Designing a minibinder against an Acinetobacter type VI secretion protein

A glutamine stands on one helix of this target, a turn along from a pair of glycines and next to a phenylalanine. Its amide can both give and accept hydrogen bonds, while the glycines, having no side chains, leave the nearby helix surface exposed. The target is a type VI secretion protein from Acinetobacter, possibly a single domain of it, and the binder is an 84-residue helical miniprotein. All structures and binding outcomes here come from computation, not from measurement.

Target sequence: MPISQYVAFLAFFICMTTYASESDDMDHHQKSAQEYLHNYGIAYCLSKAEHYREEAGIAMGGYFQLGQHGIDAQQHVRAYIDRQLEEHLGGYKNSPMQAYLMRCLEISYSEEYREHVADVLDHFKD

Starting binder: SVATLLRQSSPRERAALKQAQKEAKEALKGLKTAEEKKKAIREVFAKVSKEHPEAAEVLETLENVLLGYVSIGDYEKLQEILDM

Here is the predicted structure of the unmutated complex.
Amino acid sequence: MPISQYVAFLAFFICMTTYASESDDMDHHQKSAQEYLHNYGIAYCLSKAEHYREEAGIAMGGYFQLGQHGIDAQQHVRAYIDRQLEEHLGGYKNSPMQAYLMRCLEISYSEEYREHVADVLDHFKD
Amino acid sequence: SVATLLRQSSPRERAALKQAQKEAKEALKGLKTAEEKKKAIREVFAKVSKEHPEAAEVLETLENVLLGYVSIGDYEKLQEILDM
Repeated sequence: MPISQYVAFLAFFICMTTYASESDDMDHHQKSAQEYLHNYGIAYCLSKAEHYREEAGIAMGGYFQLGQHGIDAQQHVRAYIDRQLEEHLGGYKNSPMQAYLMRCLEISYSEEYREHVADVLDHFKD
Repeated sequence: SVATLLRQSSPRERAALKQAQKEAKEALKGLKTAEEKKKAIREVFAKVSKEHPEAAEVLETLENVLLGYVSIGDYEKLQEILDM
């Protein structure tokens, strides 16, 4: 049952309608957009593993809609994730694909990825 | 957003997206369950993506959005996106 996907999908939509002031709206909008594009990229990372592919795809669609970002922004994030996975493949026994969850979590907590997402949003806004 | 996707897509990519929207609307007629609807969407997008490999990424993006709305049962949004 994809209840966690329902909750994340609905909660993000509801949050976009709660802005209270112009200054607060701008700050919340920027943080939410960064969070949604960040999470889009992690869903993309997990989608590389067959085991996660369906649920990750649904998450990618949800974060794409919530983030209001365009195809250019997501293409840059996908390329970054692809490079990170290529650089980290091949150290883990005989099948680095078994470590997709671990690798994607490591990327998600990295300062470099967070800065990359912020940079993409600054340069490729729609 | 899908509106942005349609605006940013090349003419050939947009034609593939419009074909997929049209075929998905037809394939969804009469289907009752979310599982049937998701299967129909996947089959349509697999077919259109094979016919238009140059549009594979934009087709995947639209497919993911449609599957998401089916999964949460937001059929008004699903129809809105298909009619866009």

That glutamine is the target's Gln65, and the binder starts out touching it with Val2, Val65 and Tyr69. The binder's fourth helix runs past the target's Gly57, Gly61 and Phe64, its first helix meets the target's Ile71, and salt bridges reach the target's Glu54 and Arg78. Each round makes one or more replacements in the reference, meaning the best design so far, and is compared with it.

What happens when the binder's glutamate 60, in the fourth helix, is changed to phenylalanine?

Result: The replacement is predicted to diminish binding. Glu60 forms a salt bridge with the target's Arg78, whereas the ring rests against the target's Met60. The binder's Glu57 and Thr61 also lose hydrogen bonds to the target's Gln75 and Gln74. The new nonpolar contact apparently cannot repay these polar losses, and the starting design remains the reference.

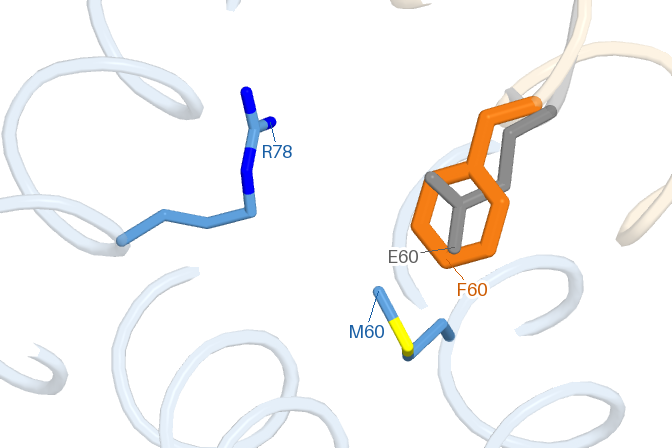
Glutamate 60 to phenylalanine, with the old side chain in gray, the new one in orange and the target's Met60 and Arg78 in blue. These views use one predicted model apiece and draw its polar contacts as dashes; the text counts only contacts that most of the models share.

How does the binder fare with serine 1 to aspartate, valine 2 to glutamate and arginine 42 to lysine?

Result: A large predicted loss, with no reliable placement on the target. In the reference, Ser1 grazes the region around the target's Gln65, the backbone of Val2 hydrogen bonds to that glutamine, and Arg42 in the third helix pairs with the target's Glu54. Adjacent acids may be unwelcome at the binder's tip, or lysine may pair less well than arginine. None of the changes is kept.

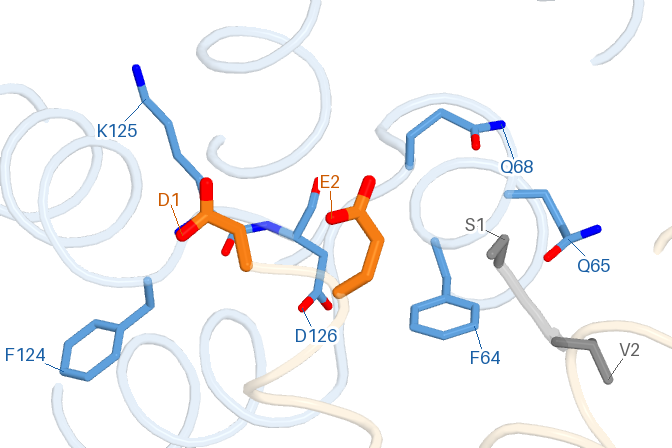
Serine 1 to aspartate and valine 2 to glutamate, laid onto the earlier pose near the target's Phe64, Gln65 and Gln68.

What about serine 1 to asparagine, together with glutamate 57 to tyrosine and valine 58 to glutamine in the fourth helix?

Result: The modelled interface improves, and this becomes the reference. Asn1 lies against the target's Gln65 and makes a backbone-to-backbone hydrogen bond with its Phe64. Where Glu57 engaged only the target's Gln75, Tyr57 spreads across Ile71, Gln75 and Arg78, hydrogen bonding to Gln74 and the Ile71 backbone. A ring tipped with a hydroxyl is a reasonable match for such a mixed surface, though the binder's Thr61 loses its own bond to Gln74. Gln58, like the valine before it, hardly reaches the target. The gain cannot be assigned to any one replacement.

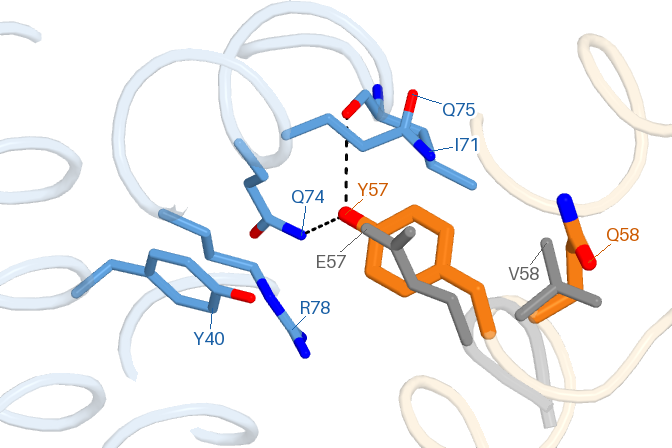
Glutamate 57 to tyrosine and valine 58 to glutamine, beside the target's Ile71, Gln74, Gln75 and Arg78.

What follows from leucine 5 to isoleucine and glutamine 8 to histidine in the first helix, plus arginine 42 to asparagine?

Result: Predicted binding diminishes sharply, so the reference stands. Leu5 spans the target's Phe64 and Ile71, but isoleucine, which branches closer to the backbone, touches only Phe64. His8 fails to keep the hydrogen bond from Gln8 to the target's Ile71 backbone, and Tyr57 loses its bond there too. Short, neutral Asn42 gives up the salt bridge to the target's Glu54. Any of these losses could contribute.

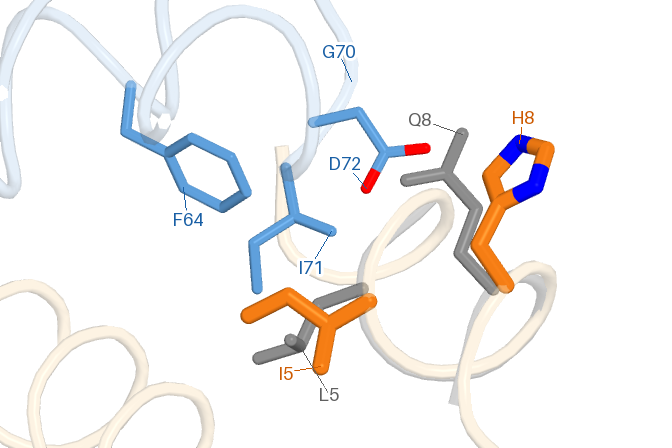
Leucine 5 to isoleucine and glutamine 8 to histidine, with the target's Phe64, Gly70, Ile71 and Asp72.

Next, what is the effect of leucine 67 to proline and tyrosine 69 to asparagine in the fourth helix, with isoleucine 81 to leucine in the fifth?

Result: The modelled interface deteriorates so far that the binder's position becomes uncertain, and the variant is dropped. Leu67 and Ile81 only brush the target, while Tyr69 both leans on and hydrogen bonds to its Gln65. Proline lacks the backbone hydrogen a helix needs, so it may distort the main binding helix, and asparagine offers much less surface than tyrosine.

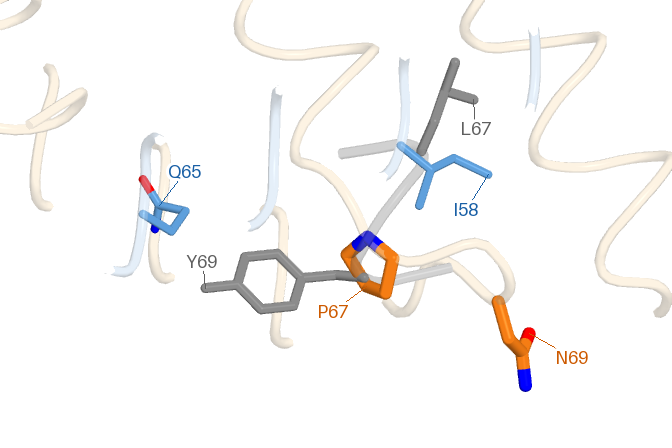
Tyrosine 69 to asparagine and leucine 67 to proline, laid onto the earlier pose by the target's Ile58 and Gln65.

How do asparagine 1 to valine, leucine 5 to alanine and, in the third helix, lysine 38 to alanine work together?

Result: They bring a large predicted loss and no dependable model of the complex. In the reference, Asn1 sits on the target's Gln65, Leu5 covers its Phe64 and Ile71, and Lys38 pairs with its Glu54. Alanine is probably too small to do leucine's job, but that replacement is not tested alone. The reference is unchanged.

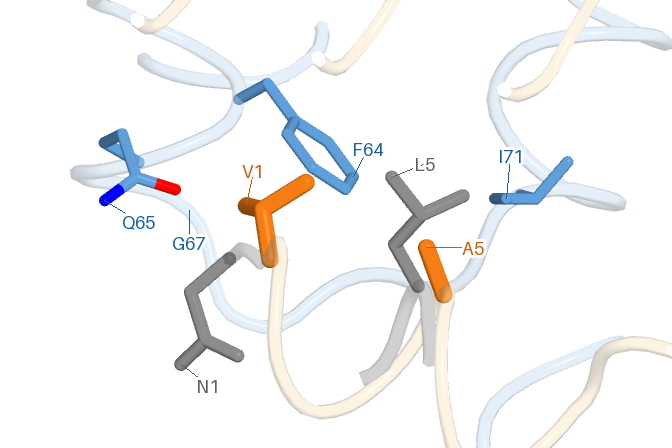
Asparagine 1 to valine and leucine 5 to alanine, laid onto the earlier pose near the target's Phe64, Gln65 and Ile71.

What does glycine 68 to tryptophan do in the fourth helix?

Result: This replacement is predicted to boost binding and is carried forward. The glycine scarcely touches the target's Ile58, whereas the indole ring covers Ile58, Gly61, Gly62, Gln65 and Leu66. The target's glycines likely leave a shallow hollow where a broad, flat side chain can lie close to the backbone. The gain comes even though Lys38 loses its salt bridge to the target's Glu54 and Tyr57 its bond to the target's Ile71 backbone.

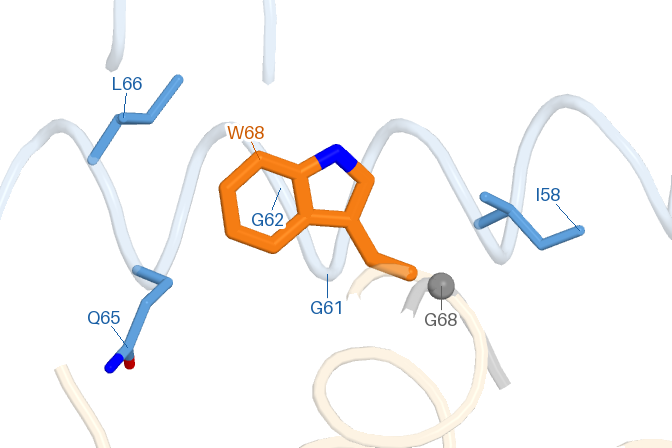
Glycine 68 to tryptophan, with the target's Ile58, Gly61, Gly62, Gln65 and Leu66.

What comes of alanine 56 to serine, in the same helix?

Result: Predicted binding holds about level. Neither side chain makes lasting contact with the target, so the added hydroxyl has no partner there. The reference keeps alanine.

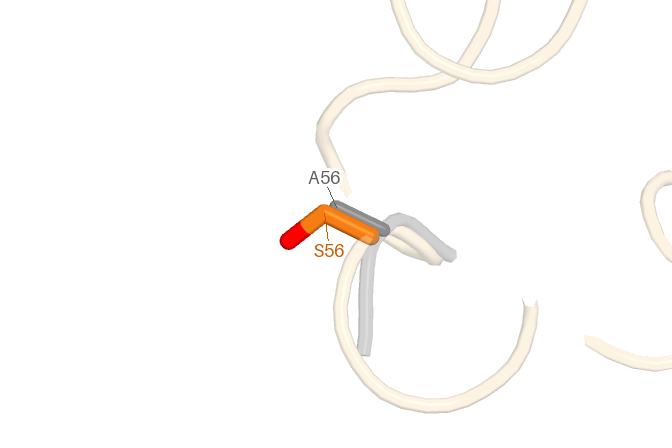
Alanine 56 to serine, with no target residue close enough to draw.

And what if alanine 56 to serine is joined by leucine 17 to methionine in the second helix and lysine 32 to glutamate in a loop?

Result: The modelled interface is about as good as before, and the reference stays. None of these positions engages the target steadily, which may be why even a charge reversal passes quietly. Tyr57 picks up some packing against the target's Gln74, to no clear benefit.

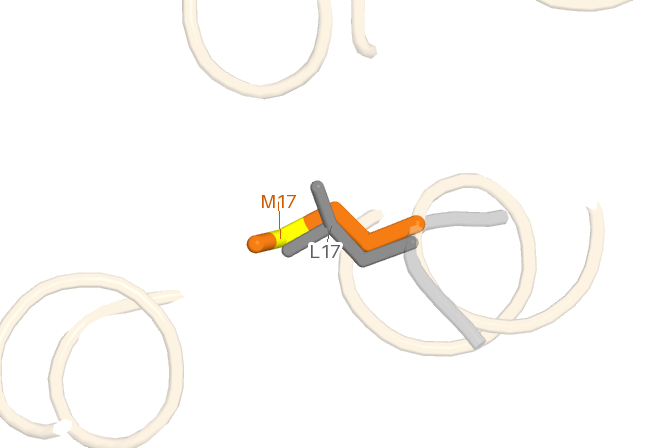
Leucine 17 to methionine, with no target residue within drawing range.

How does the design respond to glutamine 8 to phenylalanine, valine 65 to asparagine and tyrosine 69 to serine?

Result: With a predicted loss, so the set is discarded. Phe8 still touches the target's Ile71 but cannot hydrogen bond to its backbone as Gln8 does. Asn65 keeps valine's contact with the target's Gly61, but trades packing on Phe64 and Gln65 for a hydrogen bond to Gln65. Ser69 retains tyrosine's bond to that glutamine without the ring's cover. The binder's Asn1, Val2 and Leu5 also lose contacts, although others appear. One reading is that the target's Gln65 needs close packing as well as polar partners.

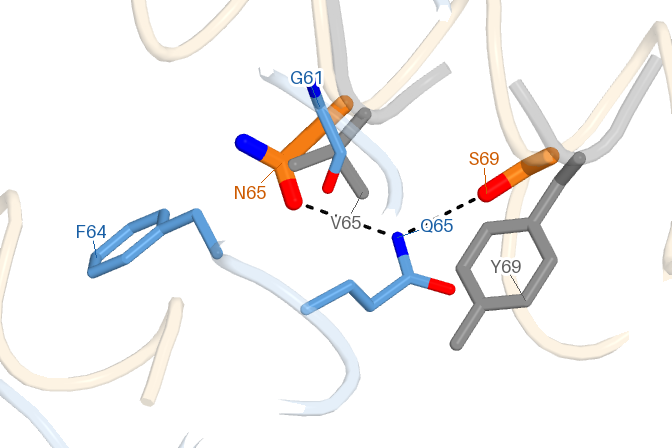
Valine 65 to asparagine and tyrosine 69 to serine, facing the target's Gly61, Phe64 and Gln65.

Where do asparagine 1 to glycine, tryptophan 68 to leucine and serine 71 to tyrosine lead?

Result: The modelled interface deteriorates, and the reference is retained. Gly1 loses the backbone bond to the target's Phe64 and the packing on its Gln65 and Gln68. Leu68 reaches only Ile58 and Gly62 of the patch that tryptophan covers. Tyr71, in the fourth helix, meets the target's Ile58 more fully than serine does, and the Lys38 salt bridge returns, but these gains seem insufficient to offset the smaller side chains.

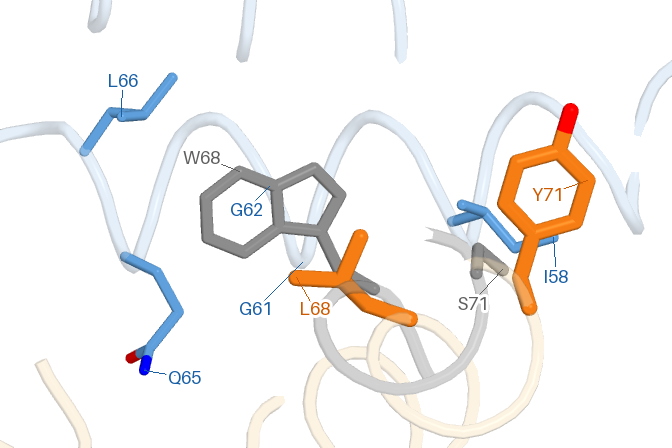
Tryptophan 68 to leucine and serine 71 to tyrosine, with the target's Ile58, Gly61, Gly62, Gln65 and Leu66.

What does serine 10 to threonine do, in the loop after the first helix?

Result: There is no appreciable predicted change. The extra methyl group lands at a position with no consistent target contact before or after, and serine stays.

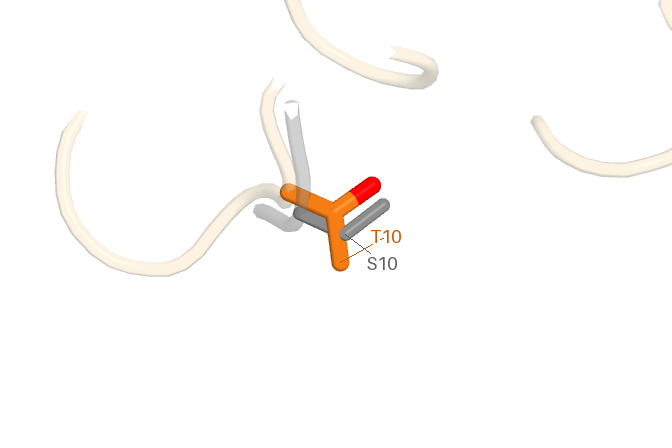
Serine 10 to threonine, with no target residue near enough to show.

What is the outcome of glutamine 8 to proline, asparagine 64 to valine and tyrosine 69 to phenylalanine?

Result: Together they are predicted to diminish binding greatly, leaving no trustworthy docked structure. Each removes a hydrogen-bonding side chain: in the reference, Gln8 bonds to the target's Ile71 backbone, Asn64 to its Gly57 backbone and Tyr69 to its Gln65. Proline may also disturb the first helix. The effects cannot be separated, and none of the replacements is kept.

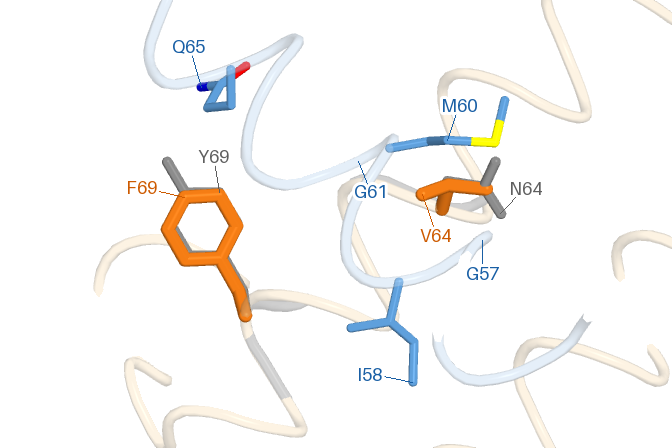
Asparagine 64 to valine and tyrosine 69 to phenylalanine, laid onto the earlier pose by the target's Gly57, Gly61 and Gln65.

How about tyrosine 57 to threonine on its own?

Result: Predicted binding is roughly unchanged. Threonine keeps the contact with the target's Ile71 but gives up the packing on Gln75 and Arg78 and the hydrogen bond to Gln74. The binder's Thr61 takes over that bond, which may compensate. Tyrosine remains in the reference, though it appears dispensable in this setting.

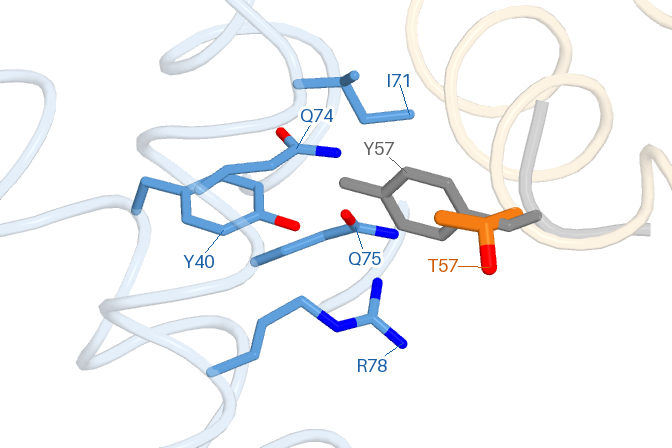
Tyrosine 57 to threonine, beside the target's Ile71, Gln74, Gln75 and Arg78.

What happens with alanine 15 to glutamate, lysine 38 to leucine and glutamine 79 to glutamate, in the second, third and fifth helices?

Result: A predicted gain, and a new reference. None of the new side chains holds a contact with the target, and Lys38 was by now only grazing its Ile58. Elsewhere, Gln8 adds packing on the target's Gly70 and a hydrogen bond to its Asp72, while Tyr57 regains its bond to the target's Ile71 backbone. The effect looks indirect, and the contacts do not reveal how it arises.

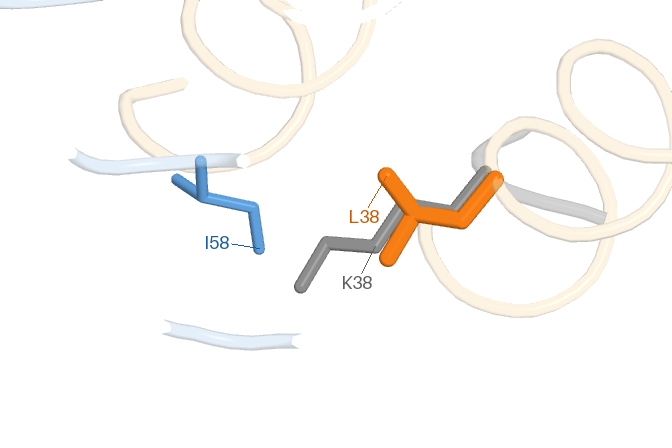
Lysine 38 to leucine, near the target's Ile58.

How does the fourth helix take tyrosine 57 to isoleucine, valine 65 to leucine and tryptophan 68 to asparagine?

Result: The modelled interface deteriorates markedly, and the variant is set aside. Ile57 touches the target's Ile71 and Gln75 but makes none of tyrosine's hydrogen bonds. Leu65 keeps valine's contacts with the target's Phe64 and Gln65 while losing Gly61. Asn68 bonds to the target's Ile58 backbone but packs only against the glycine pair. The binder's first helix loses contacts as well. Since threonine was tolerated at 57, the other two replacements are the likelier causes.

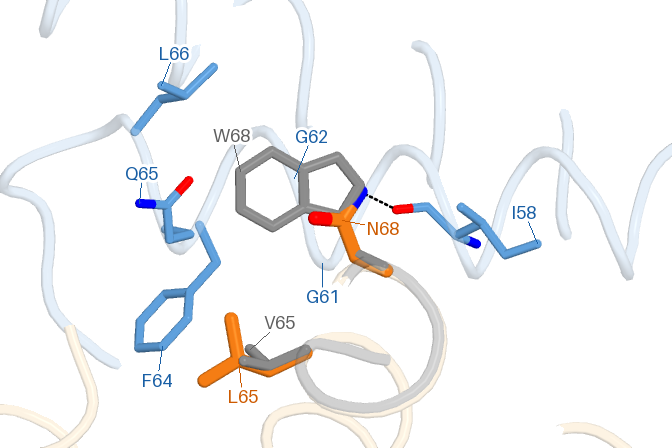
Tryptophan 68 to asparagine and valine 65 to leucine, with the target's Ile58, Gly61, Gly62, Phe64, Gln65 and Leu66.

The best design is therefore the reference from round 15, which carries Asn1, Glu15, Leu38, Tyr57, Gln58, Trp68 and Glu79. It shows a large predicted gain over the start, and its interface is modelled with confidence.

Final binder: NVATLLRQSSPREREALKQAQKEAKEALKGLKTAEEKLKAIREVFAKVSKEHPEAAYQLETLENVLLWYVSIGDYEKLEEILDM

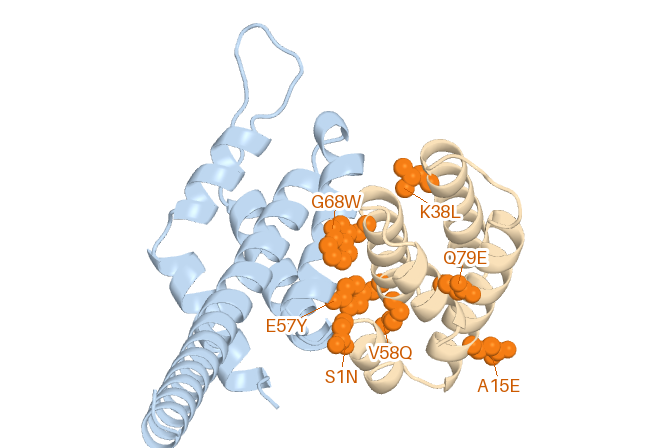
The final complex, with the target in pale blue, the binder in pale orange and the side chains that differ from the start as orange spheres.

For this target, the predictions favor a broad aromatic side chain at binder position 68, lying over the target's Gly61 and Gly62. Tryptophan there is the only gain traced to a single replacement. They also favor an acid at 60 facing the target's Arg78, while position 57 accepts either tyrosine or threonine beside the target's Ile71.

The remaining preferences come from combined replacements and are less certain. The better models surround the target's Gln65 with the binder's Asn1, the Val2 backbone, a compact nonpolar Val65, and Tyr69 with both its ring and hydroxyl. They keep Leu5 across the target's Phe64 and Ile71, hydrogen-bonding amides at 8 and 64, and Arg42 opposite the target's Glu54. The predictions argue against prolines in the contacting helices, smaller side chains at 5 and 68, a pair of acids at the N-terminus, and giving up a salt bridge or hydrogen bond merely to add a nonpolar group.